User: The target is a copper chaperone from Actinomycetota.

Target sequence: MTSQPTSTTVTIDGMTCGHCAATIRDAVSPLAGVTNVDVSVRSRAMTVRTDGPADLEAITTAVRDAGYEVTS

Starting binder: MSREEIIRRLIRLDRRIRNRLRRYIRRNGGSPEAYALQRRVIAALDRLIALLATPEEGEYLHAEAAAEDAEEEEEAA

Structure prediction before any mutation:
Amino acid sequence: MTSQPTSTTVTIDGMTCGHCAATIRDAVSPLAGVTNVDVSVRSRAMTVRTDGPADLEAITTAVRDAGYEVTS
Amino acid sequence: MSREEIIRRLIRLDRRIRNRLRRYIRRNGGSPEAYALQRRVIAALDRLIALLATPEEGEYLHAEAAAEDAEEEEEAA
Repeated sequence: MTSQPTSTTVTIDGMTCGHCAATIRDAVSPLAGVTNVDVSVRSRAMTVRTDGPADLEAITTAVRDAGYEVTS
Repeated sequence: MSREEIIRRLIRLDRRIRNRLRRYIRRNGGSPEAYALQRRVIAALDRLIALLATPEEGEYLHAEAAAEDAEEEEEAA
């Protein structure tokens, strides 16, 4: 149960360009358990696939460290 | 200077400022003032990039700059 793949979508404030999306993707991809990161400028959303439960605190911290803010 | 070159330089500047701010925040513990400054500066640079580049151009030039930075670090070592 705890090792099931999980998909988590969050909204990111300040993501306005492809460079922004790439920056966020590069910041989140190395996090432990993250298997895929999909970032959409159009919807201002990031979908993170993880092996097991998502560590939202780590994801939020990585986004914040990159200069953006998770709003959901 | 071409539009693409202007965008490339803006992305490089963004990366340098972001890296400098990240190092500063790590050393100093991430005060509210430091995060606010980081957000304001990065938002301004990203807004300029968004005005000049399509999302696809932004992603491409970002990847190019990241690859060039990695190569420069190898040569400097």

Reply: All structures and effects of edits discussed here are computed predictions, not measurements.

User: What does I42L+P55D+E73A do to the binder?

Reply: The starting binder has no reliable placement, so the old residues' contacts are unknown. The variant is predicted to stabilize the complex and becomes the parent sequence. Binder D55 rests against target V41, L42 grazes target G67, and A73 makes no lasting contact. Any of the three edits could be responsible.

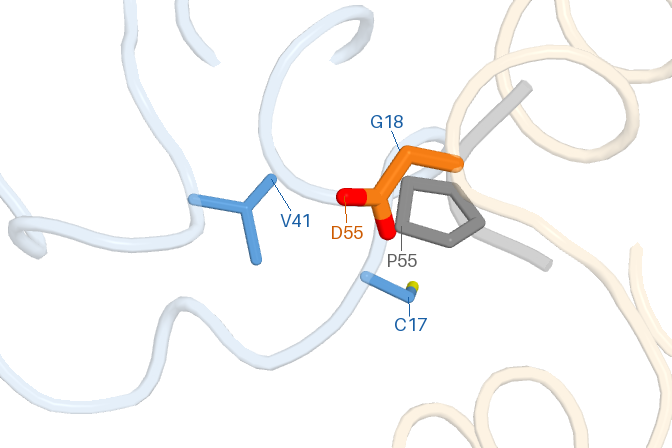
Binder edit P55D near target C17, G18 and V41, with the old side chain gray, the new one orange and target residues blue. Here and below, any dashes link polar atoms that lie close in one sampled model; a bond that most other predictions lack is treated as absent in the text.

User: How about D14H+R15L+R18N, in the binder's first helix?

Reply: D14 hydrogen-bonds to target H19, which R15 only brushes. R18 touches target T23 and hydrogen-bonds to target Y68 and the A66 backbone. Predicted affinity is essentially unchanged, so the parent sequence stays. H14 keeps the bond to target H19, L15 leans on that ring, and N18 retains only the backbone bond. New contacts, including a salt bridge from binder R22 to target D65, may offset the losses.

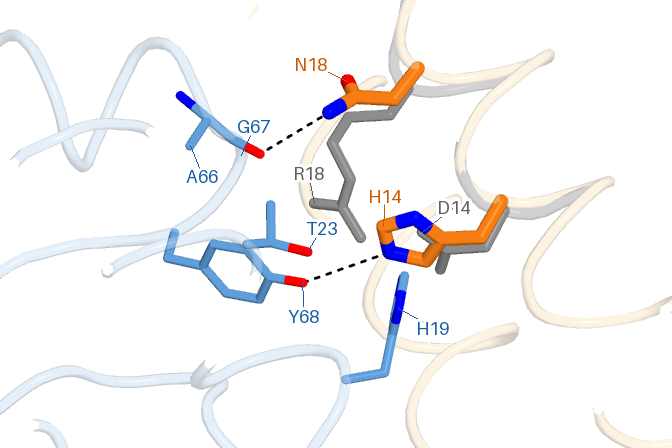
R18N and D14H, with target H19, T23, A66 and Y68.

User: And D46R, in the second helix?

Reply: D46 lies against target C20 and hydrogen-bonds to target Y68. Predicted affinity rises, and R46 is carried forward. It keeps both contacts, packs against that tyrosine and adds backbone hydrogen bonds with target T16, A66 and G67. Arginine's reach and multiple donors probably let it bridge the two target loops, outweighing the bonds that binder R18 loses.

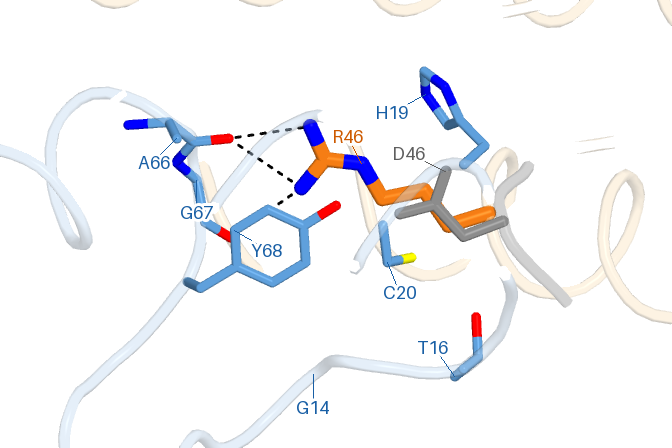
D46R among target T16, C20, A66, G67 and Y68.

User: What happens with L42F+R46K+E59N?

Reply: L42 skims target A66 and G67, R46 holds the network just described, and E59, in the third helix, touches target G18. This variant is predicted to destabilize the complex severely and is dropped. It has no dependable pose from which to read contacts. Lysine may be unable to reproduce arginine's bonds, or phenylalanine may crowd the interface.

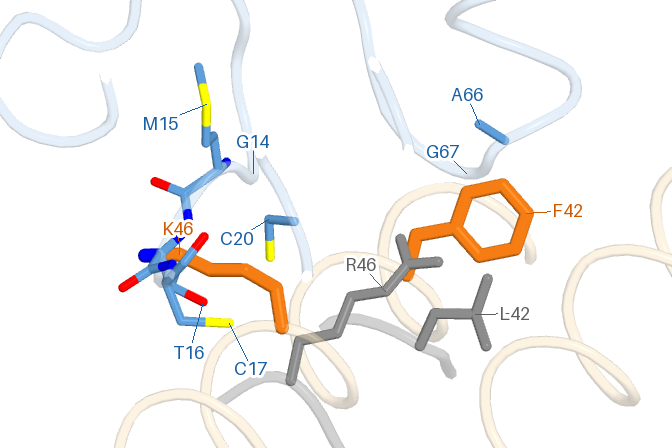
R46K and L42F overlaid on the parent's pose, near target T16, C20, A66 and G67.

User: What about A44I+L45I?

Reply: Neither of these second-helix residues touches the target consistently. The pair is predicted to stabilize the complex and joins the parent sequence. The isoleucines make no steady contact either, and binder D55 loses a backbone bond to target G18, so the contacts do not explain the gain.

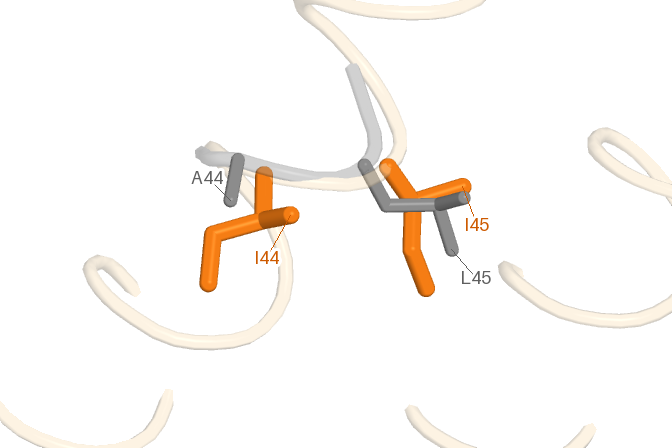
A44I and L45I, with no target residue close enough to draw.

User: How does Q38L+R46H+E59Q fare?

Reply: Q38, in the second helix, touches target G67 and hydrogen-bonds to the target D65 backbone. R46 bridges the target loops, and E59 now forms a salt bridge with target R25. Predicted affinity falls, and the edits are discarded. L38 loses the hydrogen bond and Q59 the salt bridge. H46 still reaches target C20 and Y68 but makes none of arginine's backbone bonds, plausibly because it is too short.

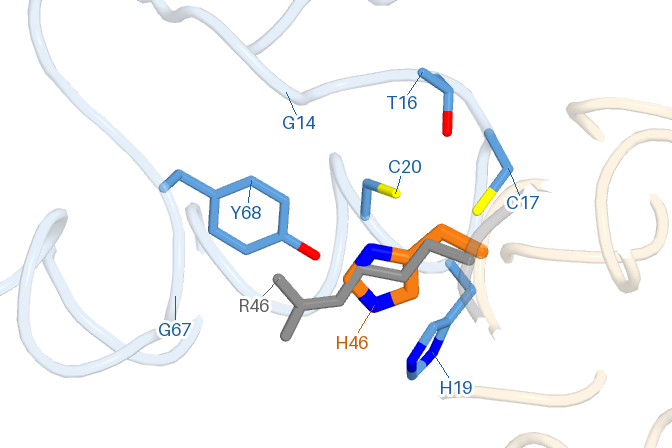
R46H beside target T16, C20, G67 and Y68.

User: What is the effect of Y35S+L42Y?

Reply: In the second helix, Y35 rests on target R64 and hydrogen-bonds to target D65, while L42 lightly touches target A66 and G67. A steep fall in predicted affinity leaves the parent sequence in place. S35 loses hold of the target, Y42 presses on target G67, and binder D14, Q38 and R39 lose packing. Removing one ring may cost an anchor, while adding the other may shift the binder.

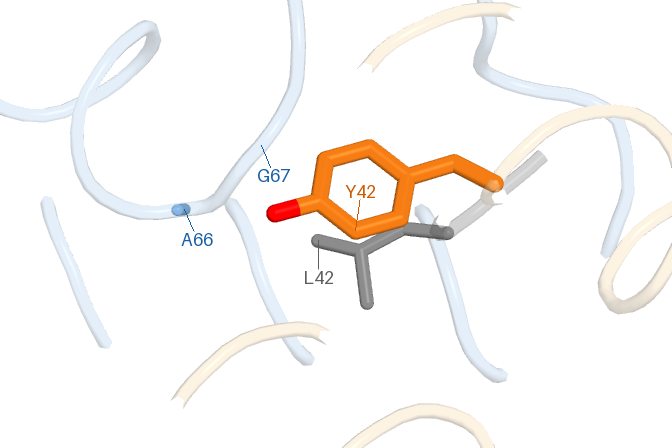
L42Y next to target A66 and G67.

User: And D14Q+G58Q+H62Y?

Reply: D14 bonds to target H19. In the third helix, G58 grazes target G18 and H19, while H62 hydrogen-bonds to target H19 and D26 and sits against A22 and T23 of the same target helix. The variant is predicted to destabilize the complex greatly and is set aside. No clear binding arrangement emerges. Larger side chains may not fit around target H19, though no single edit can be blamed.

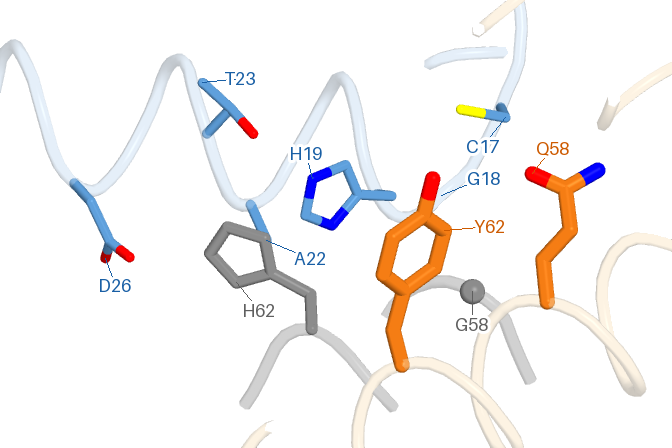
H62Y and G58Q, with target G18, H19, A22, T23 and D26.

User: What does R46Y do?

Reply: R46 contacts target C20 and Y68 and makes backbone bonds with target T16, A66 and G67. Predicted affinity falls sharply, so arginine stays. With tyrosine, the binder can no longer be placed reliably. This isolated edit shows that the position matters, probably because a rigid ring with one hydroxyl cannot replace a flexible side chain with several donors.

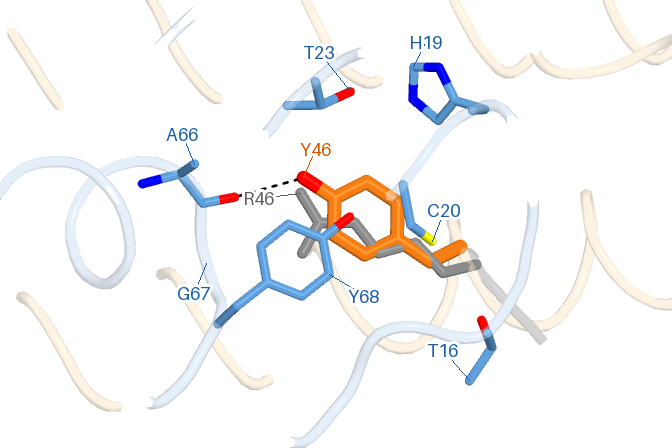
R46Y near target T16, C20, A66, G67 and Y68.

User: How about R22N+R39E?

Reply: R22, in the first helix, touches target D65. R39, in the second, lies along target Y68 and forms a salt bridge with target E69. These edits are predicted to destabilize the complex and are not kept. N22 gains a bond to the target D65 backbone, and E39 retains packing but loses the salt bridge. Placing a negative charge beside target E69 is a likely cost.

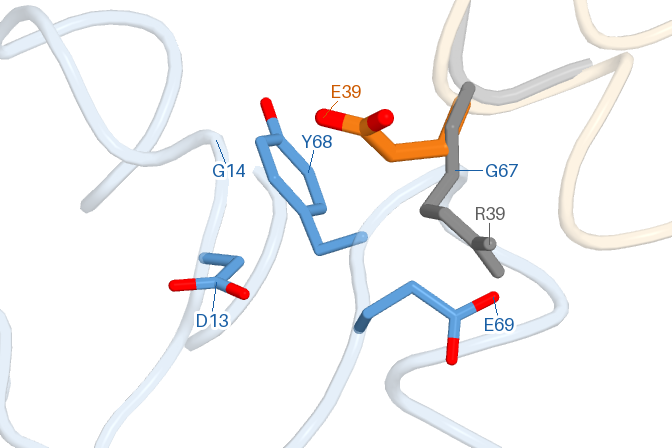
R39E facing target G67, Y68 and E69.

User: What comes of D14E+L42M?

Reply: D14 packs and hydrogen-bonds with target H19, and L42 just reaches target A66 and G67. Predicted affinity falls far below that of the parent sequence, which is retained. The pose is too uncertain to assign contacts. Both edits preserve general chemical character but extend the side chain, suggesting that length matters at one or both sites.

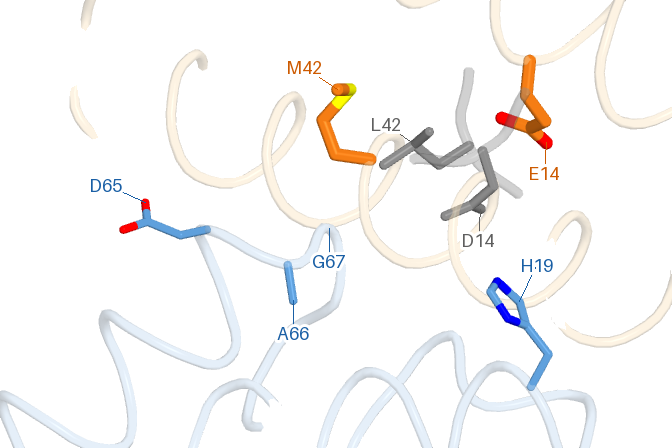
L42M and D14E overlaid on the parent's pose, near target H19, D65, A66 and G67.

User: And E59K?

Reply: E59 touches target G18 and pairs with target R25. Predicted affinity holds about level, and the parent sequence keeps glutamate. K59 still touches target G18 but forms no salt bridge, so that charge pair seems to contribute little.

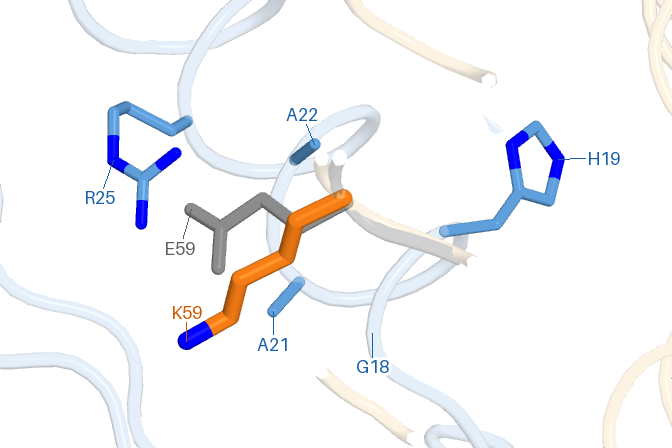
E59K near target G18, A22 and R25.

User: What does N19R+Y60R+A65V do?

Reply: Binder N19, in the first helix, and Y60 and A65, in the third, have no persistent target contacts. Predicted affinity rises, and all three edits enter the parent sequence. The new residues do not engage the target either. An effect on the binder's own fold is possible, but the contacts offer no explanation.

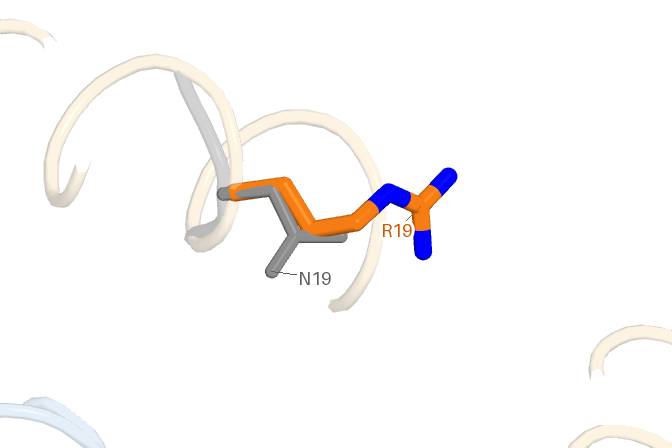
N19R, with no target residue within drawing range.

User: How does Y35D+R39Y+G58L compare?

Reply: Y35 engages target R64 and D65, R39 engages target Y68 and E69, and G58 brushes target G18 and H19. The combination is predicted to destabilize the complex and is left behind. D35 scarcely reaches target R64. Y39 spreads onto target D13 and G14 but lacks the salt bridge, and L58 packs against target C17, G18 and H19. The added packing apparently fails to make up for the lost polar interactions.

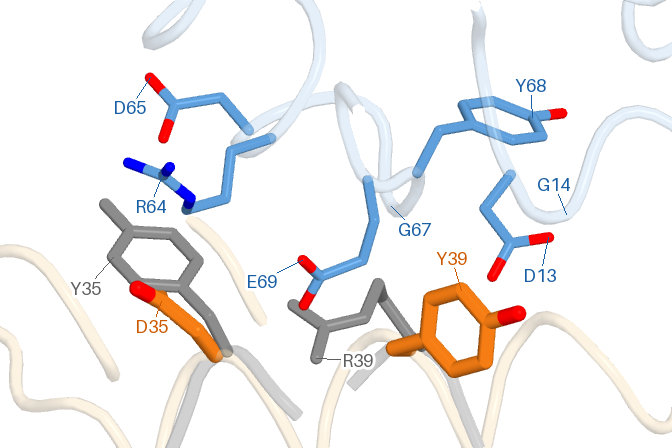
R39Y and Y35D, with target D13, G14, R64, D65, Y68 and E69.

User: What about Q38Y?

Reply: In the current parent sequence, Q38 sits against target G67. Predicted affinity falls, so glutamine remains. Y38 finds no stable contact, and binder Y35 trades its bond to target D65 for one to the target R64 backbone. The ring probably fits this spot less well than the slimmer glutamine.

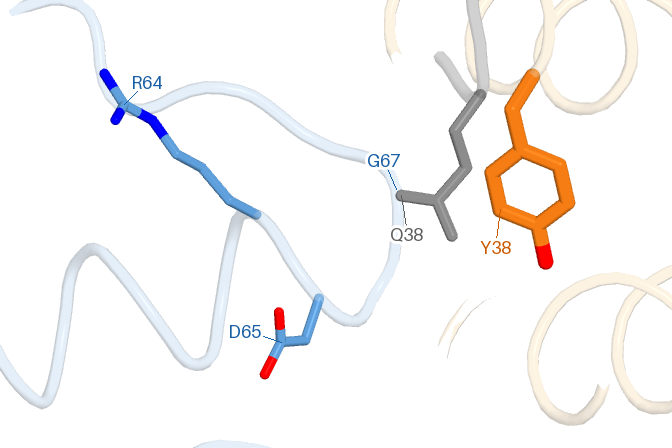
Q38Y beside target R64, D65 and G67.

User: What happens with Y35R+A50N+H62D?

Reply: Y35 contacts target R64 and D65, A50 in the second helix touches target T16, and H62 links target H19 and D26. The variant is predicted to destabilize the complex strongly and is not adopted. R35 forms a salt bridge with target D65, and N50 touches target T16 and C17. D62 still bonds to target H19 but puts a negative charge near target D26. That repulsion may combine with the loss of tyrosine packing.

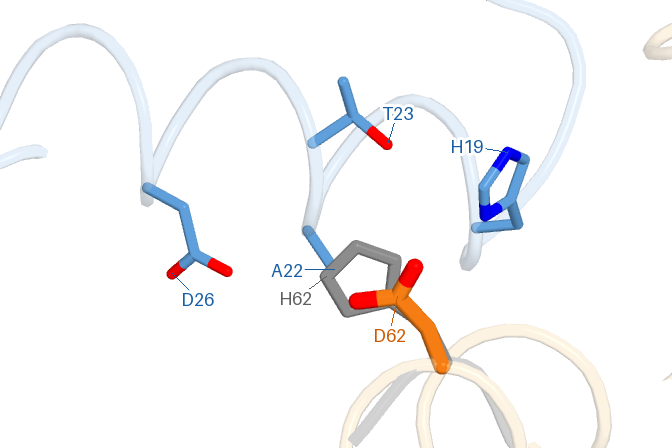
H62D facing target H19, A22, T23 and D26.

User: And I17T+R18H, in the first helix?

Reply: I17 has no regular target contact, while R18 now touches target A66 and bonds to the target D65 backbone. Predicted affinity rises, making this the parent sequence. T17 stays out of contact, and H18 keeps both of arginine's interactions. Binder Q38 gains a backbone bond to target R64, while R46 loses one to target G67. A small repositioning may help, but the cause is unclear.

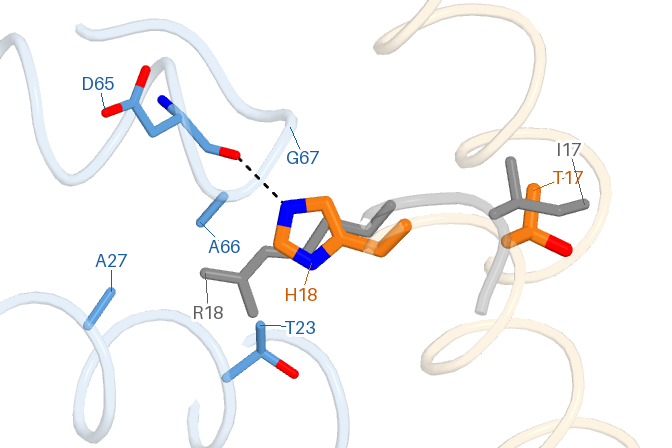
R18H and I17T, with target T23, D65 and A66.

User: Which design is best overall?

Reply: The best carries I17T+R18H+N19R+I42L+A44I+L45I+D46R+P55D+Y60R+A65V+E73A. Its predicted affinity is far above the starting binder's, and its interface is modelled with confidence.

Final binder: MSREEIIRRLIRLDRRTHRRLRRYIRRNGGSPEAYALQRRVLAIIRRLIALLATDEEGERLHAEVAAEDAEEAEEAA

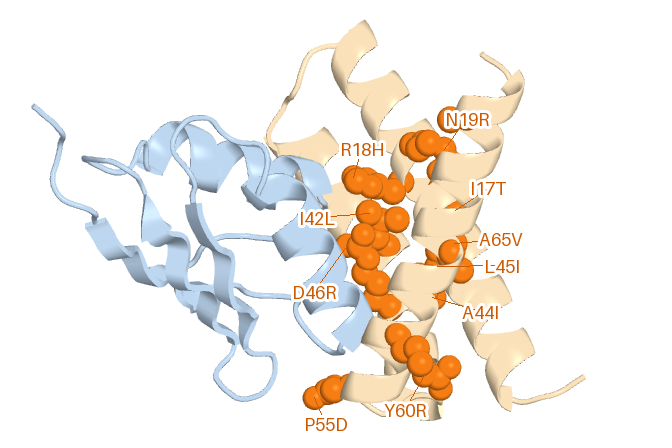
The whole final complex, with the target pale blue, the binder pale orange and side chains that differ from the start as orange spheres.

User: What does this target want from a binder?

Reply: The predictions most clearly favor arginine at binder position 46, packing against target C20 and Y68 and hydrogen-bonding to that tyrosine and the target A66 backbone. Along the same binder helix, they favor glutamine at 38 against target G67. Combined edits also suggest tyrosine at 35 for target R64 and D65, a positive charge at 39 for target E69, and leucine at 42.

Around target H19, the favored design supplies hydrophobic packing from binder I11 and I49 and hydrogen bonds from D14 and H62, the latter also reaching target D26. Binder H18 meets target D65 and A66, A50 meets target T16, and D55 meets target G18 and V41. Binder position 18 appears to accept several polar side chains, and 59 tolerates charge reversal.

The predictions disfavor tyrosine at binder 38 or 46. Less certainly, because those edits come in groups, they disfavor acids facing target D26 or E69, aromatics or methionine at binder 42, glutamine or glutamate at 14, and bulk at 58.